Engineer: The target is a type II toxin-antitoxin system HicA family toxin from Methanosarcinaceae: MRYKCREIEHALKKKGFVEIRSHNHKKFYFQNRSGRFPIKTITSHSNPEYSGILLSQLIHQLHLSPEQFHDLIQCPLSKEKLEEIYVSKFSK

The starting antibody Fv, numbered sequentially along each chain, is: VH: EVQLVESGGGLVQPGGSLRLSCAASEITLMFHEMRWVRQAPGKGLEWVSDINALGYTEYADSVKGRFSISRDNSKNTMYLQMSDLRAEDTAVYYCAREAEESLFAFGVWGQGTTVTVSS VL: DIQMTQSPASLSASVGDRVTISCQASQDRINNLNWYQHKPGRAPKLLIFDASKLHTGVPSRFSGSGSGTHFTLTISSLQPEDIATYYCLQDNMFPATFGGGTKVEIK

Analyst: All structures and binding outcomes here are computed predictions, not measurements.

Engineer: The first step is heavy A53N + L54I, in CDR-H2. Ala53 grazes target Gln57 and Gln61, while heavy Leu54 rests against target Leu54, Gln57 and Leu58. Is predicted binding better, worse or the same?

Analyst: Worse, so the start remains the parent, the design we build on. No reliable pose emerges, and neither mutation can be blamed alone.

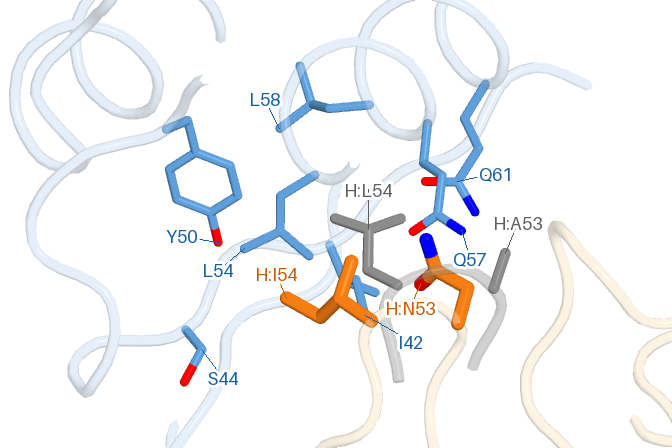
Heavy A53N + L54I, with old side chains gray, new ones orange, and target residues including Leu54, Gln57 and Gln61 blue. These views use one predicted model apiece and draw its polar contacts as dashes; a bond that most other predictions lack is treated as absent in the text.

Engineer: Heavy Phe104 in CDR-H3 lies against target Tyr29 and Lys40. Does F104N leave binding unchanged?

Analyst: No, predicted binding goes down. The pose is uncertain, but a small polar amide probably cannot replace the ring's broad packing surface.

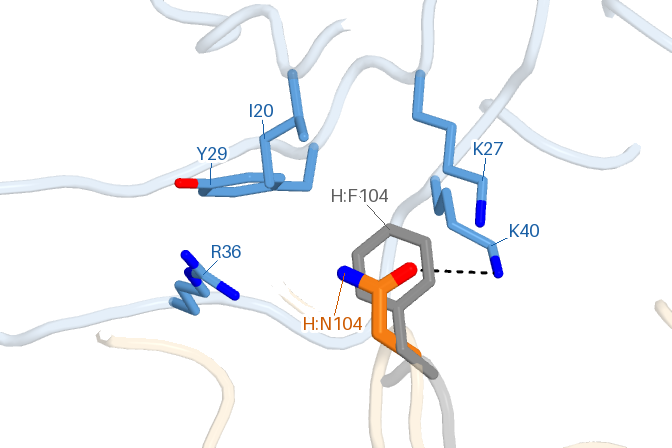
Heavy F104N, with target Tyr29 and Lys40.

Engineer: Heavy Glu101 in CDR-H3 brushes target Pro38, and light Asn32 in CDR-L1 brushes target Arg36. Does heavy E101F + light N32F hold on more tightly?

Analyst: In the model, yes, and it becomes the parent. Heavy Phe101 settles against target Pro38, and light Phe32 against target Ile20, Tyr29 and Arg36. Heavy Glu33 switches its salt bridge from target Lys40 to Lys27. Both rings plausibly fill loosely packed space, though this step cannot divide the credit.

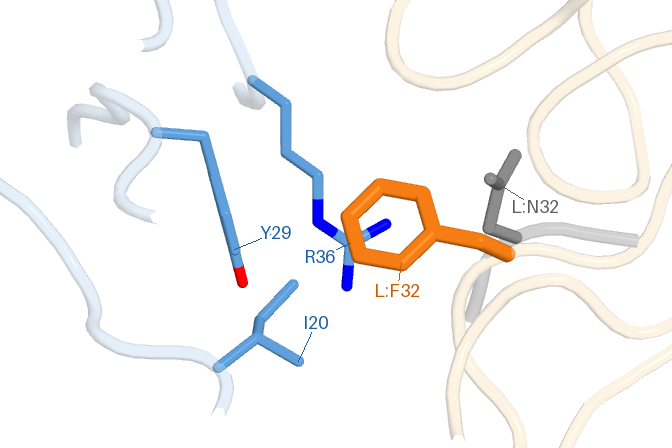
Light N32F, with target Ile20, Tyr29 and Arg36.

Engineer: Neighbouring light Asn31 leans on target Arg36 and hydrogen-bonds to it. Rate N31G: helps, hurts or neutral?

Analyst: It is predicted to hurt. Glycine keeps no stable contact, and the bonds from heavy Glu33 to target Lys27 and heavy Glu58 to the target His23 backbone disappear. The amide probably helps hold Arg36 in place.

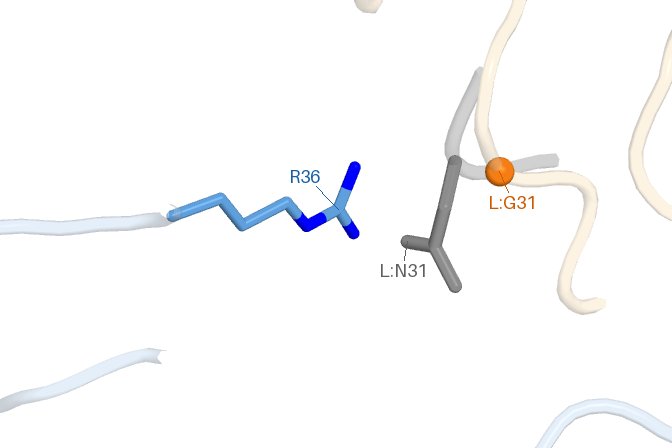
Light N31G, with target Arg36.

Engineer: Light Phe94 in CDR-L3 sits against target His23. After F94Y, how well does the antibody bind?

Analyst: Less well than the parent, by prediction. Tyr94 keeps that packing and adds backbone hydrogen bonds with target Ser22 and His23. However, heavy Glu58 loses its bonds to those residues and heavy Glu33 loses its salt bridge, so the exchange may cost more than it returns.

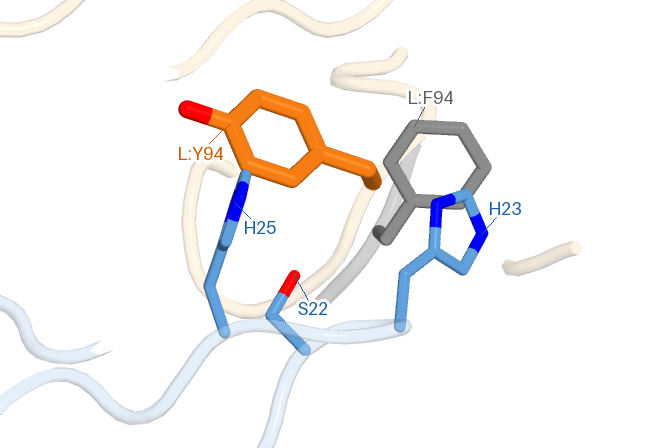
Light F94Y, with target Ser22, His23 and His25.

Engineer: Light Phe32 contacts target Ile20, Tyr29 and Arg36. Does F32G lose affinity?

Analyst: Yes, predicted affinity falls sharply, with no dependable pose. Removing the side chain likely empties that patch and may loosen the loop.

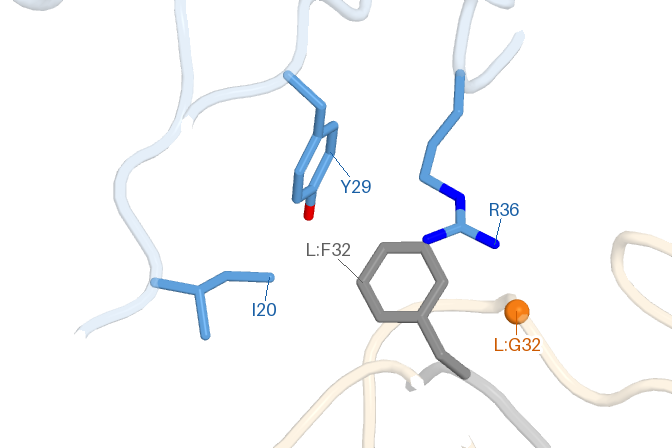
Light F32G, with target Ile20, Tyr29 and Arg36.

Engineer: Heavy Glu100 in CDR-H3 has no lasting target contact. Is E100W better than the parent, worse or the same?

Analyst: Far worse in the prediction. There is no trustworthy pose, so contacts don't explain it. Tryptophan may be too bulky here.

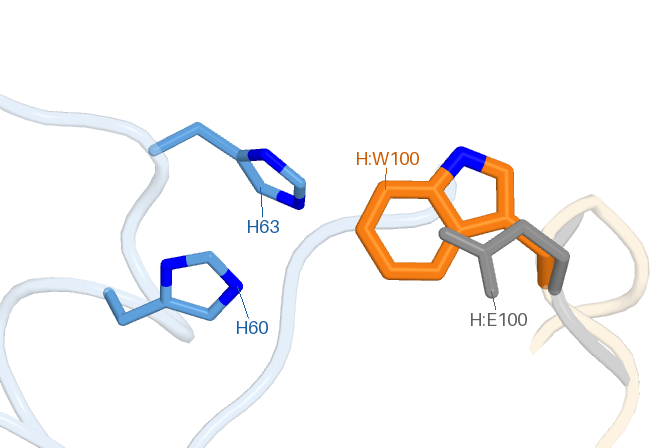
Heavy E100W, with target His60 and His63.

Engineer: Heavy Tyr56 in CDR-H2 touches target His25, Ile42, Thr43 and Ser44, and hydrogen-bonds to Tyr50. Does Y56L leave binding unchanged?

Analyst: No, computed binding goes up, making this the parent. Leu56 only skims target Asn24, His25, Ser44 and Ser46. However, heavy Phe31 and Ala53 gain backbone hydrogen bonds with target Gln61 and Gln57, respectively, and heavy Leu54 moves from target Leu54 and Gln57 to Ile42. The smaller residue may let the loops reseat, outweighing the loss of heavy Glu33's salt bridge.

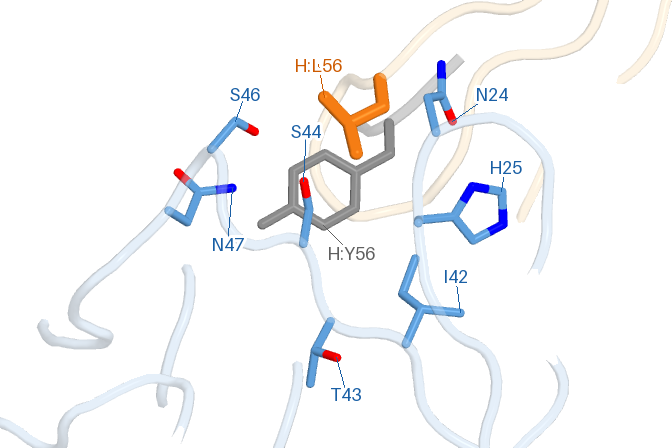
Heavy Y56L, with target Asn24, His25, Ile42 and Ser44.

Engineer: Heavy Ala53 now has that backbone bond with target Gln57. Does A53T tighten the grip?

Analyst: Seemingly yes, as modelled, and it is carried forward. Thr53 lightly touches target Ile42, Leu54, Gln57 and Gln61. Heavy Met30 gains a backbone bond with target Gln57, while heavy Leu54 and Leu56 meet target Ser44 and Asn24, respectively. The benefit may come from positioning these neighbours.

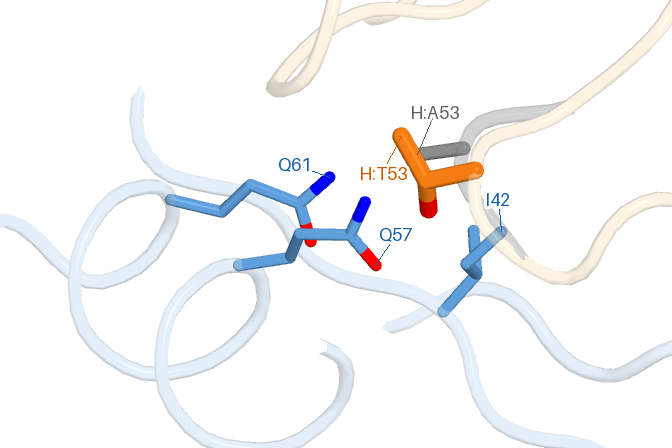
Heavy A53T, with target Ile42, Gln57 and Gln61.

Engineer: Light Phe94 still rests on target His23. In this parent, does F94Y help, hurt or make no difference?

Analyst: It hurts predicted binding. Tyr94 merely grazes target Ser22, His23 and His25, although light Asp50 gains packing with target Arg36. The added hydroxyl seems to fit poorly beside this target loop.

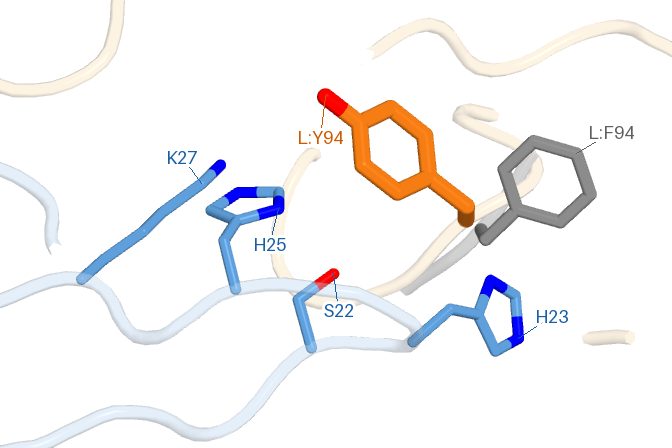
Light F94Y, with target Ser22, His23, His25 and Lys27.

Engineer: Light Asp50 in CDR-L2 forms a salt bridge with target Arg36. How is binding after D50V?

Analyst: It is expected to be weaker. Valine hardly reaches Arg36, and heavy Phe101 replaces heavy Leu103 against target Pro38. Losing the arginine's negative partner is the likely cost.

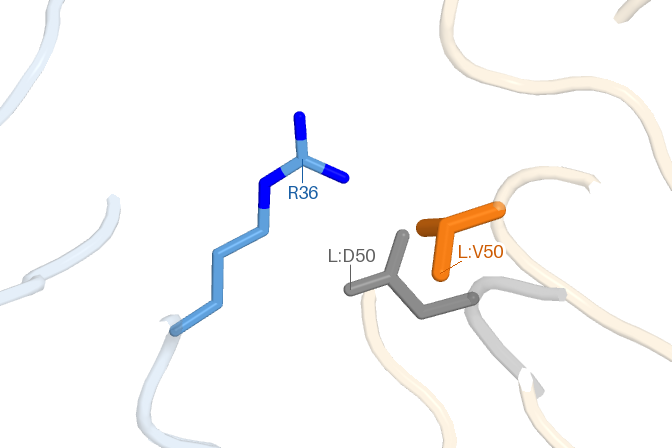
Light D50V, with target Arg36.

Engineer: Heavy Leu29 in CDR-H1 makes no consistent target contact, while light Phe94 meets target His23. Does heavy L29I + light F94Y lose affinity?

Analyst: Yes, modelled affinity drops. Ile29 stays out of contact, and Tyr94 only brushes target Ser22, His25 and Lys27. Heavy Leu56 picks up target His25, but light Asn31 loses its bond to target Arg36. This matches F94Y alone, leaving the effect of L29I unresolved.

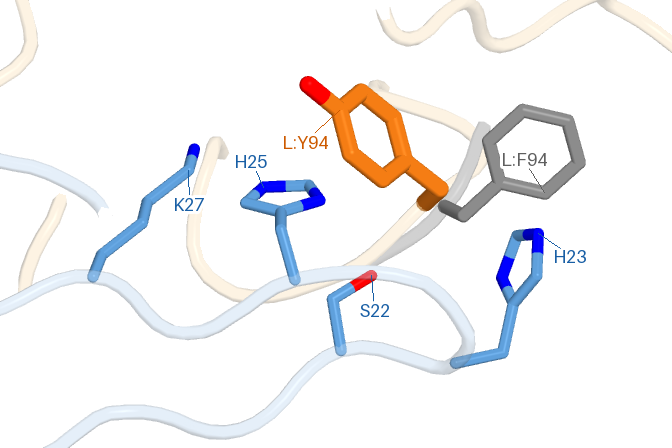
Light F94Y, with target Ser22, His23, His25 and Lys27.

Engineer: Light Phe32 now lies against target Ile20 and Tyr29. Is the reversion F32N better, worse or the same?

Analyst: Worse, by prediction. Asn32 holds no steady contact, and light Asn31 loses its bond to target Arg36. Since heavy Phe101 remains, this isolates a contribution from the light-chain ring, probably through hydrophobic packing.

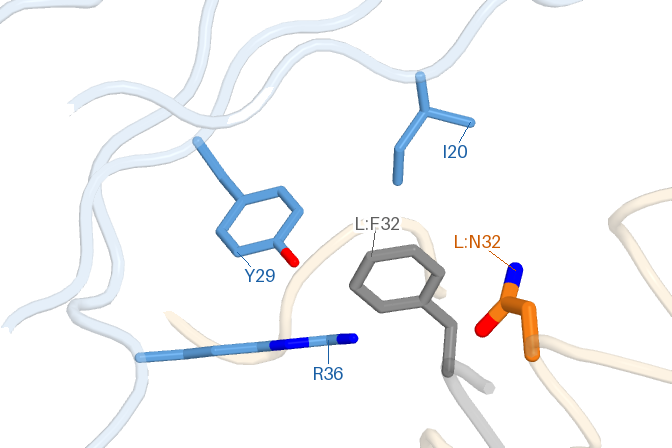
Light F32N, with target Ile20, Tyr29 and Arg36.

Engineer: Light His55 in CDR-L2 does not engage the target. Does H55E leave binding unchanged?

Analyst: Yes, essentially unchanged in the model, so the parent stays. Glutamate makes no contact either, and its charge is presumably too distant to matter.

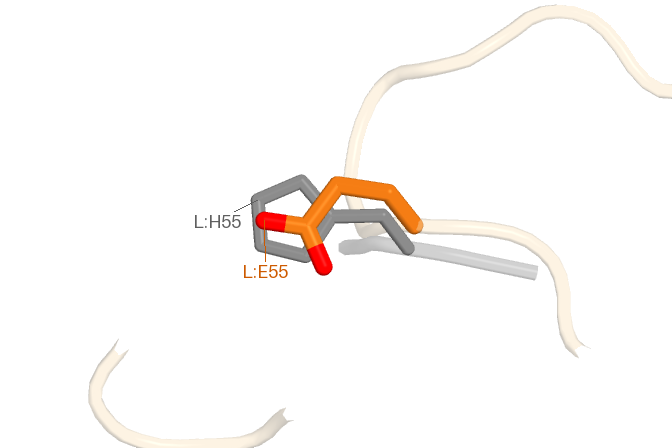
Light H55E, with no target residue near enough to draw.

Engineer: Heavy Leu103 in CDR-H3 nestles among target Tyr29, Arg36, Phe37 and Pro38. Does L103F hold on more tightly?

Analyst: No, its predicted grip loosens greatly. Phenylalanine loses Tyr29 while keeping the others. That suggests a site shaped for branched leucine, where a larger, flat ring sits badly.

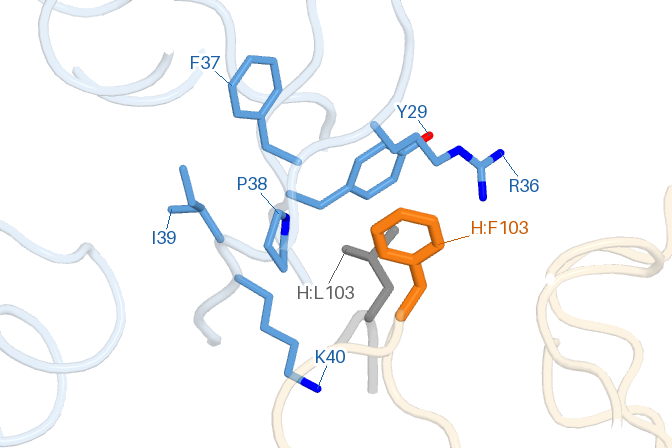
Heavy L103F, with target Tyr29, Arg36, Phe37 and Pro38.

Engineer: Heavy Phe104 now presses against target Lys27 and Lys40. Rate F104I: helps, hurts or neutral?

Analyst: It hurts computed binding badly. Ile104 keeps only Lys40. Heavy Leu103 loses target Tyr29 and Arg36, and heavy Phe101 loses target Phe90. New salt bridges from heavy Glu33 to both lysines don't compensate. As asparagine also fares worse, the ring probably braces CDR-H3 as well as covering the lysines' hydrocarbon stems.

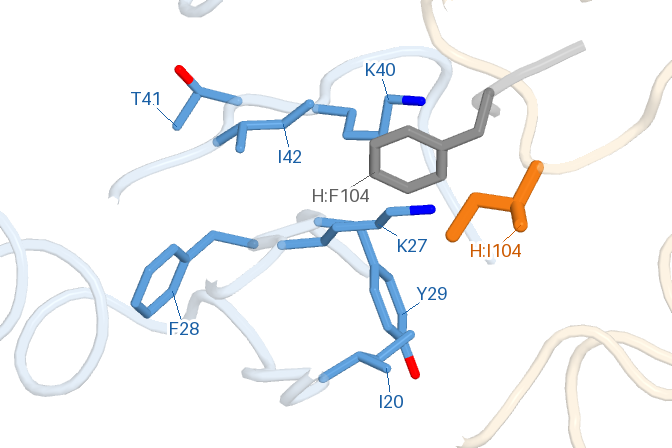
Heavy F104I, with target Lys27, Tyr29, Lys40 and Ile42.

Engineer: Neither heavy Met34 in CDR-H1 nor light Asn92 in CDR-L3 steadily touches the target. Does heavy M34L + light N92R lose affinity?

Analyst: No, predicted affinity is roughly preserved, and the parent stays. Leu34 remains out of contact, while Arg92 reaches target Ile20. Packing shifts elsewhere, and light Asn31 loses its bond to target Arg36, so gains and losses may cancel.

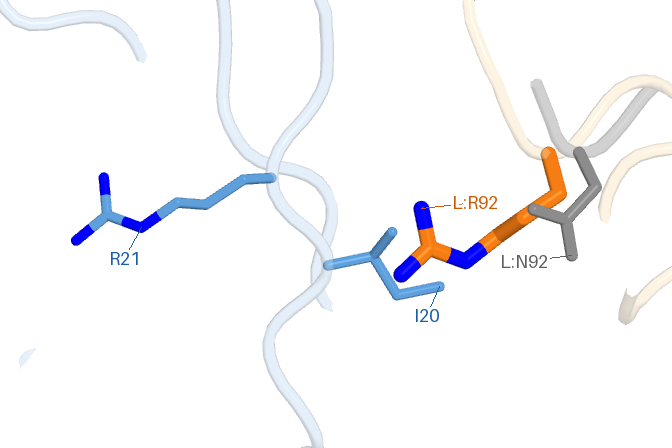
Light N92R, with target Ile20 and Arg21.

Engineer: Which design is best overall?

Analyst: The one carrying heavy A53T + Y56L + E101F and light N32F. It has a confidently modelled interface and is predicted to bind far better than the start: VH: EVQLVESGGGLVQPGGSLRLSCAASEITLMFHEMRWVRQAPGKGLEWVSDINTLGLTEYADSVKGRFSISRDNSKNTMYLQMSDLRAEDTAVYYCAREAEFSLFAFGVWGQGTTVTVSS VL: DIQMTQSPASLSASVGDRVTISCQASQDRINFLNWYQHKPGRAPKLLIFDASKLHTGVPSRFSGSGSGTHFTLTISSLQPEDIATYYCLQDNMFPATFGGGTKVEIK

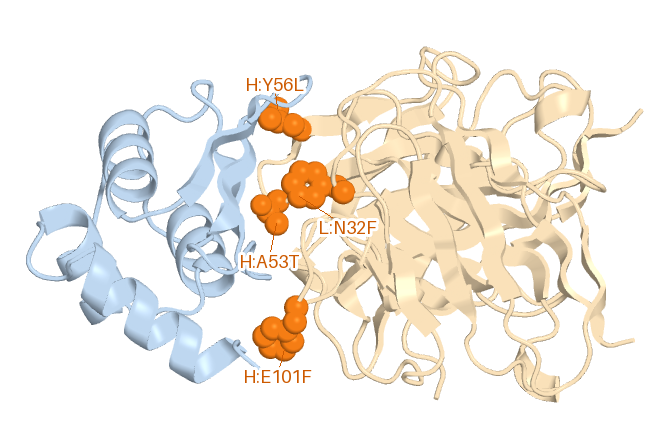
The final complex, with the target pale blue, the binder pale orange and side chains that differ from the start as orange spheres.

Engineer: What does this target want from a binder?

Analyst: The predictions favor closely fitted hydrophobic side chains over the target's strands and adjoining loop: an aromatic ring at light 32 for Ile20 and Tyr29, leucine at heavy 103 for Tyr29 and Arg36 through Pro38, and phenylalanine at heavy 104 for Lys27 and Lys40. Heavy Phe101 ends up against target His63 and Phe90, though its own contribution is untested. Target Arg36 is best served by polar partners, light Asn31 and negatively charged Asp50, and target His23 by light Phe94.

In CDR-H2, they favor threonine at heavy 53 and leucine at heavy 56, apparently helping heavy Met30 and Phe31 form backbone bonds with Gln57 and Gln61 on the target's helix. They argue against removing the rings at light 32 or heavy 104, stripping Arg36 of its partners, adding a hydroxyl at light 94, or placing bulky aromatics at heavy 100 or 103.